The site considered here, on small ribosomal subunit protein uS17, is rich in charge and poor in hydrophobic surface. Most of it lies in loops, where arginines and glutamates sit close together, and a binder must compensate these groups for the water it displaces. The binder is an antibody Fv.

Target sequence: MAEERNVRKVRVGKVVSDKMEKTVVVAVERKVPHALYNKPMVSTKRFKAHDENNECRIGDTVKIVETRPLSKDKCWRVVEILERQK

Starting design: VH: DVQLVESGGGLVQPGGSRKLSCAASGFTFKFYDMHWVRQAPEKGLEWVAYIIPDGSLKYYADTVKGRFTISRDNPKNTLFLQMTSLRSEDTAMYYCAREYYFRDYGAWVMDVWGAGTTVTVSS VL: DIQLTQSPASLAVSLGQRVTISCRASESVLLRGKNWFQWYQQKPGQPPKLLIYAASNLQSGVPARFSGSGSGTDFSLNIHPVEEDDIAMYFCQQDLFARWTFGGGTKLEIK

Backbone model:
Amino acid sequence: MAEERNVRKVRVGKVVSDKMEKTVVVAVERKVPHALYNKPMVSTKRFKAHDENNECRIGDTVKIVETRPLSKDKCWRVVEILERQK
Amino acid sequence: DVQLVESGGGLVQPGGSRKLSCAASGFTFKFYDMHWVRQAPEKGLEWVAYIIPDGSLKYYADTVKGRFTISRDNPKNTLFLQMTSLRSEDTAMYYCAREYYFRDYGAWVMDVWGAGTTVTVSS
Amino acid sequence: DIQLTQSPASLAVSLGQRVTISCRASESVLLRGKNWFQWYQQKPGQPPKLLIYAASNLQSGVPARFSGSGSGTDFSLNIHPVEEDDIAMYFCQQDLFARWTFGGGTKLEIK
Repeated sequence: MAEERNVRKVRVGKVVSDKMEKTVVVAVERKVPHALYNKPMVSTKRFKAHDENNECRIGDTVKIVETRPLSKDKCWRVVEILERQK
Repeated sequence: DVQLVESGGGLVQPGGSRKLSCAASGFTFKFYDMHWVRQAPEKGLEWVAYIIPDGSLKYYADTVKGRFTISRDNPKNTLFLQMTSLRSEDTAMYYCAREYYFRDYGAWVMDVWGAGTTVTVSS
Repeated sequence: DIQLTQSPASLAVSLGQRVTISCRASESVLLRGKNWFQWYQQKPGQPPKLLIYAASNLQSGVPARFSGSGSGTDFSLNIHPVEEDDIAMYFCQQDLFARWTFGGGTKLEIK
């Protein structure tokens, strides 16, 4: 019970770059309400995530979790590939 | 109560091997990053190794890289340190430590340490 | 790796006095507005115990007479008033980029 209130942040997104050693870029989309009316808008944020085994490929849907900074720009890691691009 | 209990220390000859264990209780072990930290007699603390909950990412101090292996058995709530090619400078008290995530501050911190187990490397 | 230099290496004070222990990092440990820096207490015959995390946040159960300050490369642990229970070694630690290092320690004794 007490341990769960300190759960790391989790995001789900698509891999958009896998050019770096043990690092992927994950695009996370969310729909936000329009400021004046309740029309949805899409906001996309990109995260560098650690991929220790270089398993992710562009187009994969992945689950990433917040971690301590591994480098200046990388503070997420891939924990699961939810869906492979076929 | 959160508790960590190390075991498996003892006297070993140079070049020898030893496997340390750390038994965890009082918390859900499989959710926590874990560390080994050592302290030579009358000296300071030296971080040794780190492992994430699923075991897929491990880091080692340069002084032990290639000789020591950190691992974990989550169903048994146990952390391990396999040591090989032991040297006299590896003589120390070995602690395991839990890393706790303080979400409100965004900090990952060694908040609970075990009592330690001593490894002595001597001819 | 980032080296941490503590000063003094040891000190002896009277009960009730104020103690300030300094720790200097060879490189800044400030990233994204946070200091990746802790203080630990190690009483004789015991493992280290977390006192302060992220430079200034007091761990649960630690008396309010302990405080931490500083940012970037220069950090201080303050103890006031000093009590007999405070006889211990004190270590600073940085944990930036998953490369943990500790200061050399400061031994506190009571006169």

All structures and outcomes described here come from computation, and none has been measured experimentally. Binder residues carry the prefix H: for the heavy chain or L: for the light chain, while target residues have no prefix. Numbering runs sequentially along each chain and follows no antibody scheme.

## Mutant 1: H:Tyr32

The edit H:tyrosine 32 to phenylalanine removes the hydroxyl from a CDR-H1 residue that only grazes Glu3. In essence, it leaves predicted binding where it was, and the starting design is kept. The new ring rests against Asn6, and the hydroxyl appears dispensable.

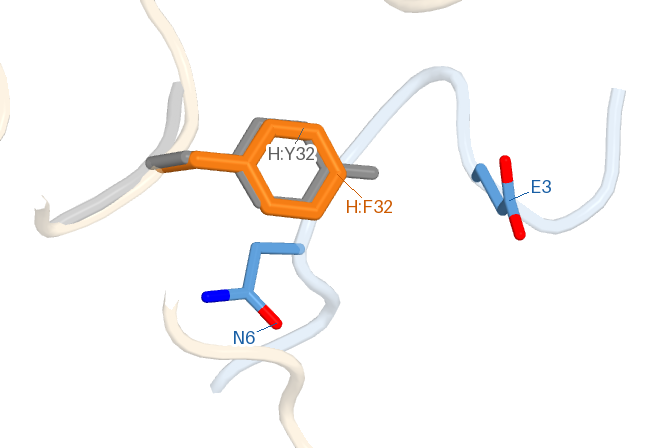
H:tyrosine 32 to phenylalanine, with the old side chain in gray, the new one in orange and target residues Glu3 and Asn6 in blue. Dashes in these pictures mark polar contacts in a single prediction; the discussion ignores those that don't recur across predictions.

## Mutant 2: H:Thr28, H:Phe31 and H:Tyr32

H:tyrosine 32 to phenylalanine returns with H:threonine 28 to methionine and H:phenylalanine 31 to aspartate, at two positions without stable target contacts. Modeling suggests that the binder gains affinity, and this becomes the best design so far.

H:Met28 lies against Glu3 and Arg5 and forms a hydrogen bond with Glu4, backbone to backbone. H:Asp31 makes a salt bridge with Arg5, and H:Phe32 meets Arg5 and Asn6, although H:Trp108 loses contact with Arg8. Since the phenylalanine edit alone changes little, the gain probably requires one or both of its companions.

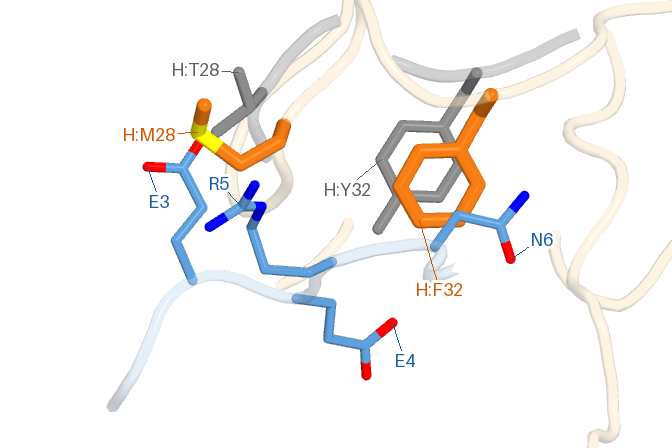
H:tyrosine 32 to phenylalanine and H:threonine 28 to methionine, with Glu3, Glu4, Arg5 and Asn6.

## Mutant 3: H:Ile52 and H:Leu57

In CDR-H2, H:isoleucine 52 to valine shortens a residue touching Arg77, while H:leucine 57 to methionine alters one touching His50 and Leu70. Engineered into the best design so far, the pair tightens predicted binding and is carried forward.

Both positions keep their partners. In addition, H:Ser56 hydrogen-bonds to Arg77, H:Pro53 reaches Arg8, and L:Leu31 reaches Lys72. The smaller valine and flexible methionine may together let the loop settle closer.

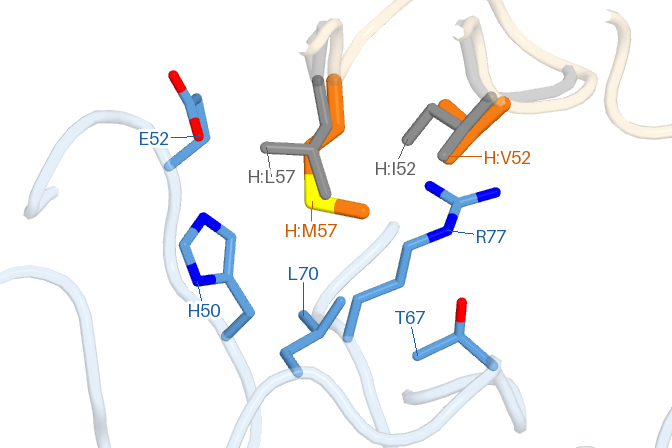
H:leucine 57 to methionine and H:isoleucine 52 to valine, with His50, Glu52, Thr67, Leu70 and Arg77.

## Mutant 4: H:Val52

H:valine 52 to tyrosine puts an aromatic ring at the contact with Arg77. The computed verdict is binding greatly weakened relative to the best design so far, so valine stays. Tyrosine still touches Arg77, now joined by H:Met57, but H:Pro53 parts from Arg8. The ring probably needs more room than the seated loop allows.

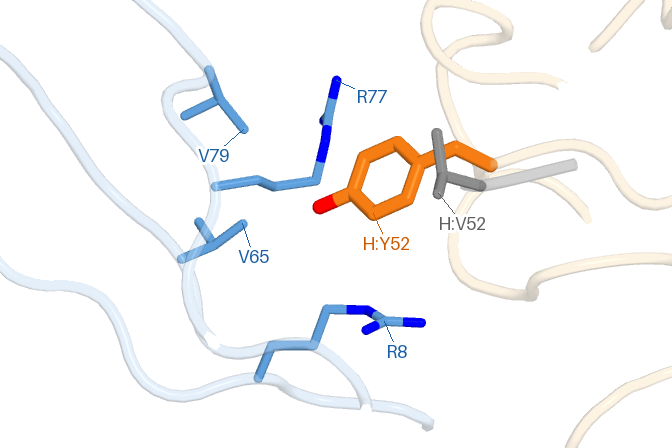
H:valine 52 to tyrosine, with Arg8, Val65, Arg77 and Val79.

## Mutant 5: L:Ala98

L:alanine 98 to leucine enlarges a CDR-L3 residue that skims Arg68, Pro69 and Leu70. According to the model, this probably does not alter affinity, and it is not retained. Leucine contacts Arg68 and Leu70, and H:Met57 gains Glu52 and Arg77. However, H:Tyr59 and L:Phe97 leave Leu70, and L:Asp95 loses its packing against Arg68, so gains and losses may cancel.

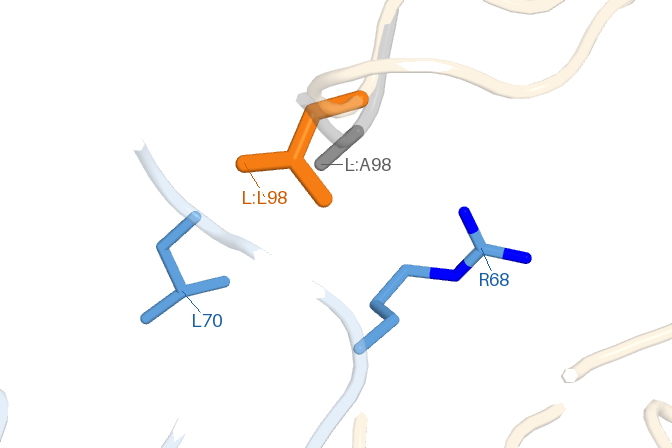
L:alanine 98 to leucine, with Arg68 and Leu70.

## Mutant 6: H:Tyr100 and H:Trp108

CDR-H3 receives H:tyrosine 100 to threonine and H:tryptophan 108 to threonine. The tyrosine only brushes Glu4, Arg5 and Asn6, whereas the tryptophan spans Arg8, Glu66, Thr67 and Arg68, with a backbone hydrogen bond to the last. Under these edits, the interface is expected to become far weaker, and both are discarded.

H:Thr108 hydrogen-bonds to Arg68, while H:Thr100 remains peripheral. Some contacts form elsewhere, but H:Asp54 and H:Ser56 release Arg77. Loss of the broad indole surface is the likelier cause, although neither edit is tested alone.

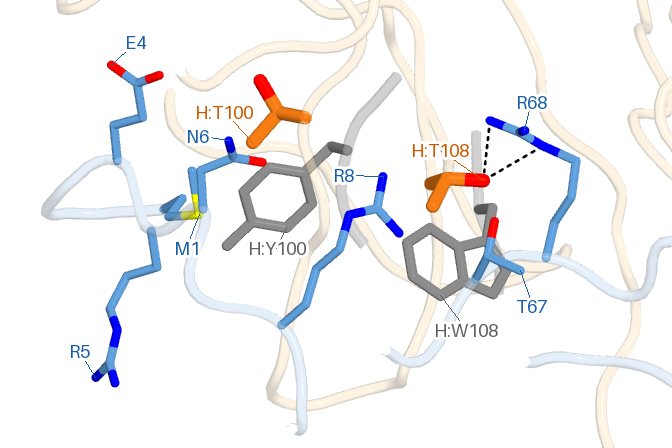
H:tryptophan 108 to threonine and H:tyrosine 100 to threonine, with target residues including Arg5, Asn6, Arg8, Thr67 and Arg68.

## Mutant 7: H:Met28 and L:Phe97

H:methionine 28 to glutamate changes a partner of Glu4 and Arg5, and L:phenylalanine 97 to leucine replaces a ring lying along Pro69, Leu70, Ser71 and Lys72. Overall, the pair moves predicted binding neither up nor down and is not adopted. H:Glu28 finds no lasting partner, and L:Leu97 keeps only Pro69 and Ser71. The contacts do not explain why these losses are tolerated.

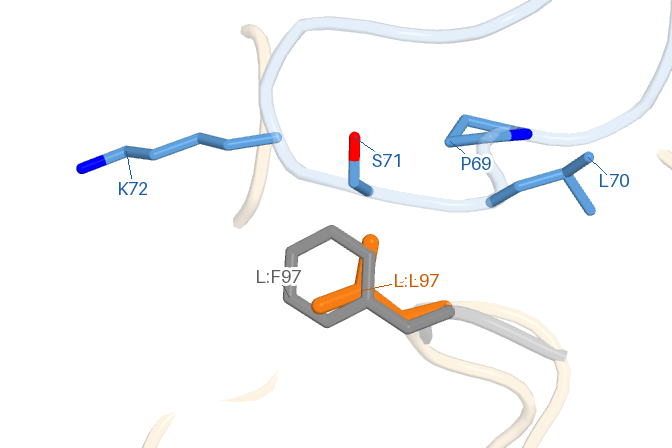
L:phenylalanine 97 to leucine, with Pro69, Leu70, Ser71 and Lys72.

## Mutant 8: H:Val52 and L:Phe97

H:valine 52 to leucine, beside Arg77, accompanies L:phenylalanine 97 to leucine, beside Pro69 through Lys72. Modeling suggests that the binder loses much of its affinity, and neither edit is kept.

L:Leu97 makes the same contacts as in mutant 7, which directs suspicion to H:Leu52. That residue still touches Arg77, but H:Pro53 loses Arg8 and H:Ser56 loses Arg77. Leucine branches farther from the backbone than valine or isoleucine, so shape may matter as well as size.

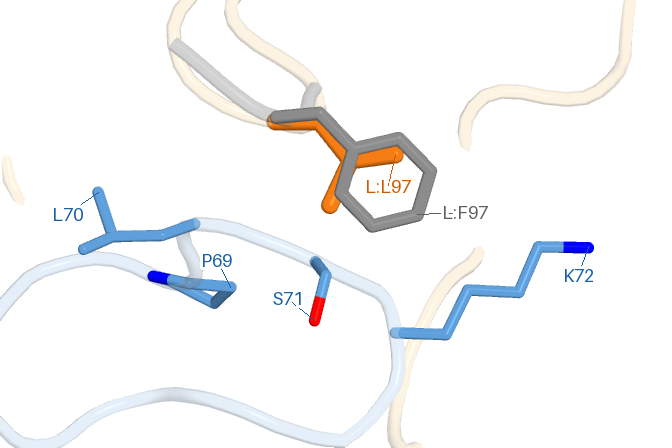
L:phenylalanine 97 to leucine in this mutant, beside Pro69, Leu70, Ser71 and Lys72.

## Mutant 9: H:Met28, H:Val52 and L:Trp36

The edits are H:methionine 28 to asparagine at Glu4 and Arg5, H:valine 52 to glutamine at Arg77, and L:tryptophan 36 to valine at a framework contact with Pro69. Introduced together, they greatly loosen predicted binding and are rejected.

H:Gln52 hydrogen-bonds to Thr67 and Arg77, but H:Asn28 and L:Val36 disengage, and H:Pro53 again loses Arg8. The new polar bonds apparently cannot offset the lost packing, though no single edit can be blamed.

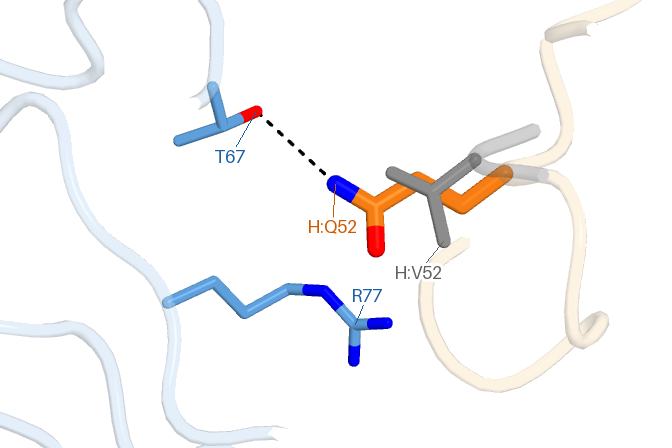
H:valine 52 to glutamine, with Thr67 and Arg77.

## Mutant 10: H:Asp33, H:Tyr59 and H:Arg103

This mutant combines H:aspartate 33 to histidine, H:tyrosine 59 to phenylalanine and H:arginine 103 to lysine. The old residues respectively form a salt bridge with Arg8, lean on Leu70 and graze Val7. The prediction is for much weaker binding than in the best design so far, which stands.

The model cannot place this mutant reliably, so its contacts are unknown. Removing the charge opposite Arg8 is a plausible cause, since the other edits are conservative, but it is not isolated.

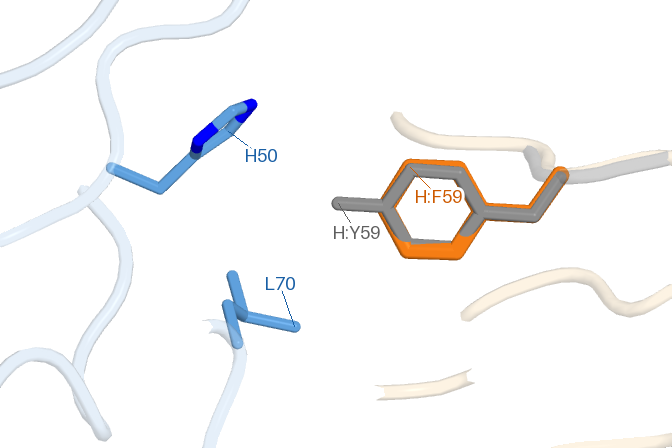
H:tyrosine 59 to phenylalanine, laid onto the earlier design's pose, with His50 and Leu70.

## Mutant 11: H:Phe27 and H:Tyr50

H:phenylalanine 27 to arginine and H:tyrosine 50 to serine replace rings touching Glu4 and Arg68, respectively. By the model's estimate, they probably lower affinity, and both rings stay. Neither replacement holds a target contact, even though arginine could in principle pair with Glu4. Lost aromatic packing at either position may account for the decline.

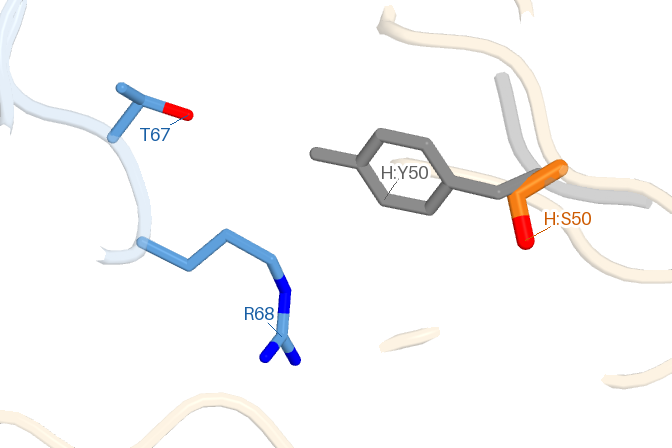
H:tyrosine 50 to serine, with Thr67 and Arg68.

## Mutant 12: H:Phe27, H:Asp31 and H:Glu99

Here H:phenylalanine 27 to tryptophan joins H:aspartate 31 to glutamate and H:glutamate 99 to glutamine. Beforehand, H:Phe27 touches Glu4, H:Asp31 pairs with Arg5, and H:Glu99 pairs with Arg68 while its backbone bonds to Asn6. With these edits, the modeled interface becomes neither stronger nor weaker, and none is carried forward.

H:Trp27 keeps Glu4, H:Glu31 keeps the salt bridge and bonds to the Asn6 backbone, and H:Gln99 holds Arg68 by a hydrogen bond. Keeping the main partners may explain the tolerance.

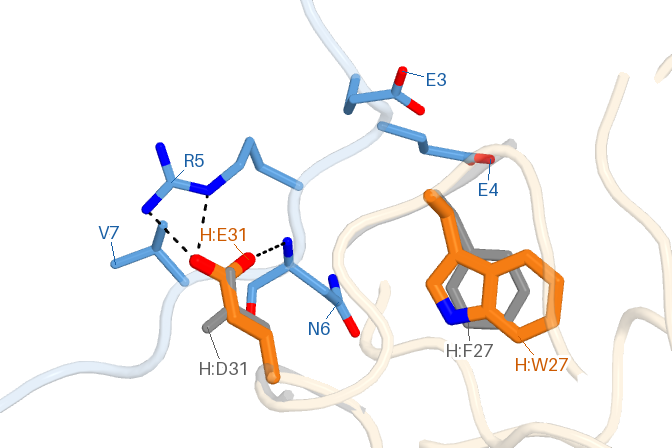
H:aspartate 31 to glutamate and H:phenylalanine 27 to tryptophan, with Glu3 through Val7.

## Mutant 13: H:Tyr59 and L:Ala98

H:tyrosine 59 to leucine alters a contact with Leu70, and L:alanine 98 to lysine extends a residue at the fringe of Arg68, Pro69 and Leu70. On balance, predicted binding stays level, and the edits are set aside. H:Leu59 leaves Leu70 as L:Lys98 reaches it, so one contact may substitute for the other.

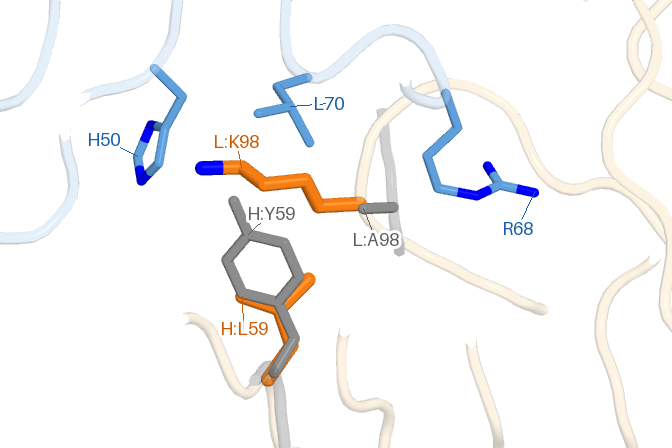
L:alanine 98 to lysine and H:tyrosine 59 to leucine, with His50, Arg68 and Leu70.

## Mutant 14: H:Tyr101

H:tyrosine 101 to asparagine replaces a CDR-H3 residue that hydrogen-bonds to Glu66 and, through its backbone, to Asn6. Modeling suggests that the binder gains affinity, making this the best design so far.

Asparagine keeps the Asn6 bond and exchanges Glu66 for the backbone of Val7. Nearby, H:Tyr100 settles against Glu4 and H:Arg103 against Val7. A compact amide probably lets the loop follow the target's N-terminal segment more closely.

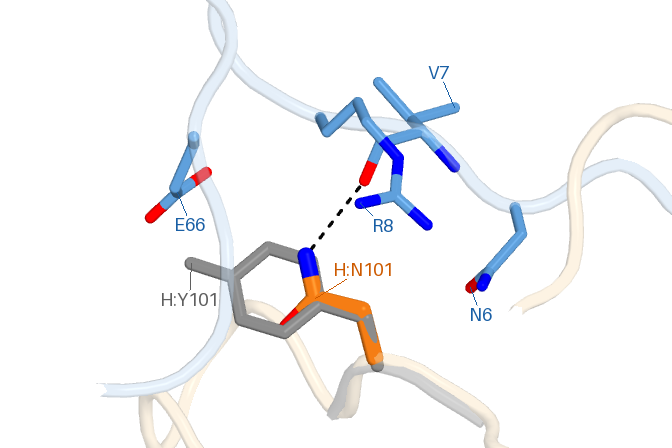
H:tyrosine 101 to asparagine, with Asn6, Val7, Arg8 and Glu66.

## Mutant 15: H:Asp31 and H:Phe32

H:aspartate 31 to glutamate and H:phenylalanine 32 to tryptophan enlarge neighbors that both contact Arg5 and Asn6, with the aspartate's backbone also bonding to Arg8. Built into the best design so far, they loosen predicted binding and are dropped.

H:Glu31 retains the Arg5 salt bridge but loses the Arg8 bond, and H:Trp32 extends to Glu4. Meanwhile, H:Glu99 and H:Asn101 lose their backbone bonds to Asn6, and H:Tyr100 leaves Glu4. The added bulk may draw the target segment away from CDR-H3. Glutamate is tolerated in mutant 12, which hints at the tryptophan or the combination, although the backgrounds differ.

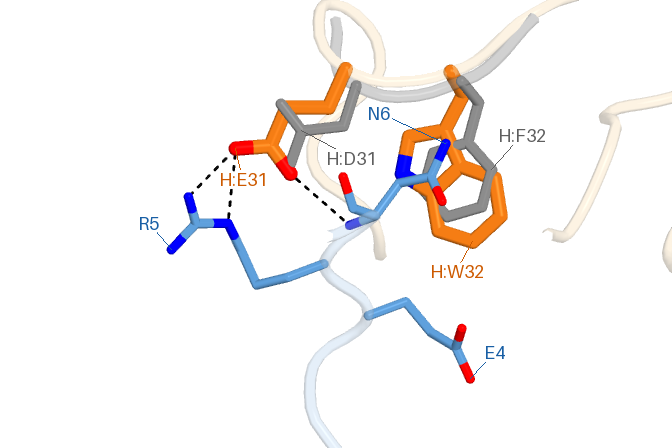
H:aspartate 31 to glutamate and H:phenylalanine 32 to tryptophan, with Glu4, Arg5 and Asn6.

## Mutant 16: L:Asp95

L:aspartate 95 to asparagine changes a residue that meets Arg68 through a salt bridge and a backbone hydrogen bond. Computed binding is weakened relative to the best design so far, so aspartate remains. Asparagine preserves the backbone bond but not the salt bridge, and H:Trp108 loses its own backbone bond to Arg68. Because the side chains are so similar in shape, the charge probably matters.

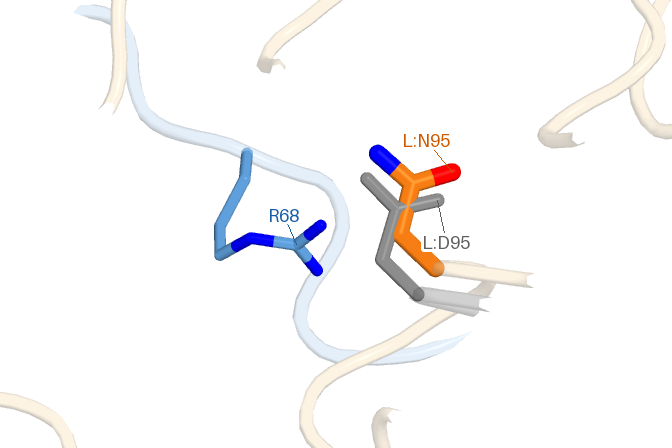
L:aspartate 95 to asparagine, with Arg68.

## Mutant 17: H:Met57, H:Tyr100 and L:Phe97

The edits are H:methionine 57 to glutamine at His50 and Leu70, H:tyrosine 100 to glutamine at Glu4, and L:phenylalanine 97 to leucine at Pro69 through Lys72. According to the model, they probably lower affinity sharply, and none is kept.

H:Gln57 retains only His50, H:Gln100 scarcely reaches the target, and L:Leu97 keeps Pro69 and Ser71. The leucine is tolerated in mutant 7, so the decline may reflect the glutamines or the withdrawal of both chains' contacts from Leu70.

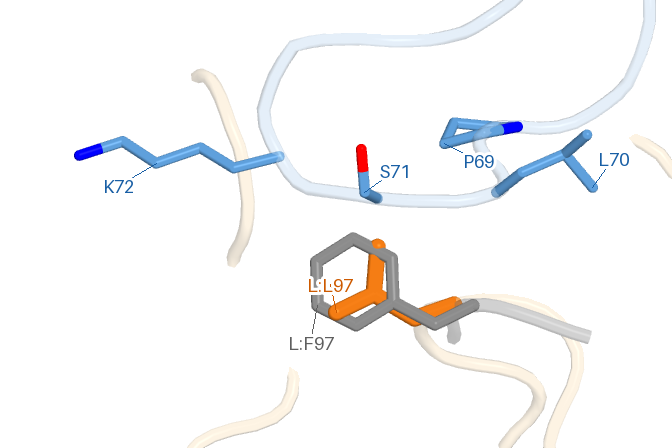
L:phenylalanine 97 to leucine, shown against Pro69, Leu70, Ser71 and Lys72.

## What the predictions favor

The best design overall is mutant 14, which is predicted to bind far better than the start. It carries H:Met28, H:Asp31, H:Phe32, H:Val52, H:Met57 and H:Asn101, with the light chain unchanged.

Final design: VH: DVQLVESGGGLVQPGGSRKLSCAASGFMFKDFDMHWVRQAPEKGLEWVAYIVPDGSMKYYADTVKGRFTISRDNPKNTLFLQMTSLRSEDTAMYYCAREYNFRDYGAWVMDVWGAGTTVTVSS VL: DIQLTQSPASLAVSLGQRVTISCRASESVLLRGKNWFQWYQQKPGQPPKLLIYAASNLQSGVPARFSGSGSGTDFSLNIHPVEEDDIAMYFCQQDLFARWTFGGGTKLEIK

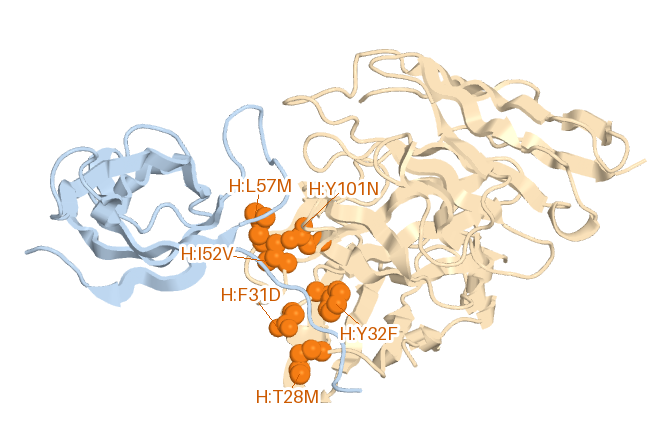
The final complex, with the target in pale blue, the binder in pale orange and side chains that differ from the start as orange spheres.

The predictions favor carboxylates facing the target's arginines: H:Asp31 at Arg5, H:Asp33 at Arg8, H:Asp54 at Arg77, and L:Asp95 and H:Glu99 at Arg68. The evidence is most direct for L:Asp95, whereas H:Glu99 can be neutralized in at least one combination. Around these pairs, the favored design places broad nonpolar surfaces, with H:Trp108 and H:Tyr50 at Arg68, L:Trp36 at Pro69 and H:Met57 at His50 and Leu70, although their support comes from combined edits.

Close fit appears to call for a small, beta-branched residue at H:52 and a short amide at H:101 that can bond to the target's backbone. Positions H:28, H:59, L:97 and L:98 allow some variation. The changes to avoid are a bulky side chain at H:52, joint enlargement of H:31 and H:32, loss of the charge at L:95, and small or polar replacements for the rings that surround Arg68 and Pro69.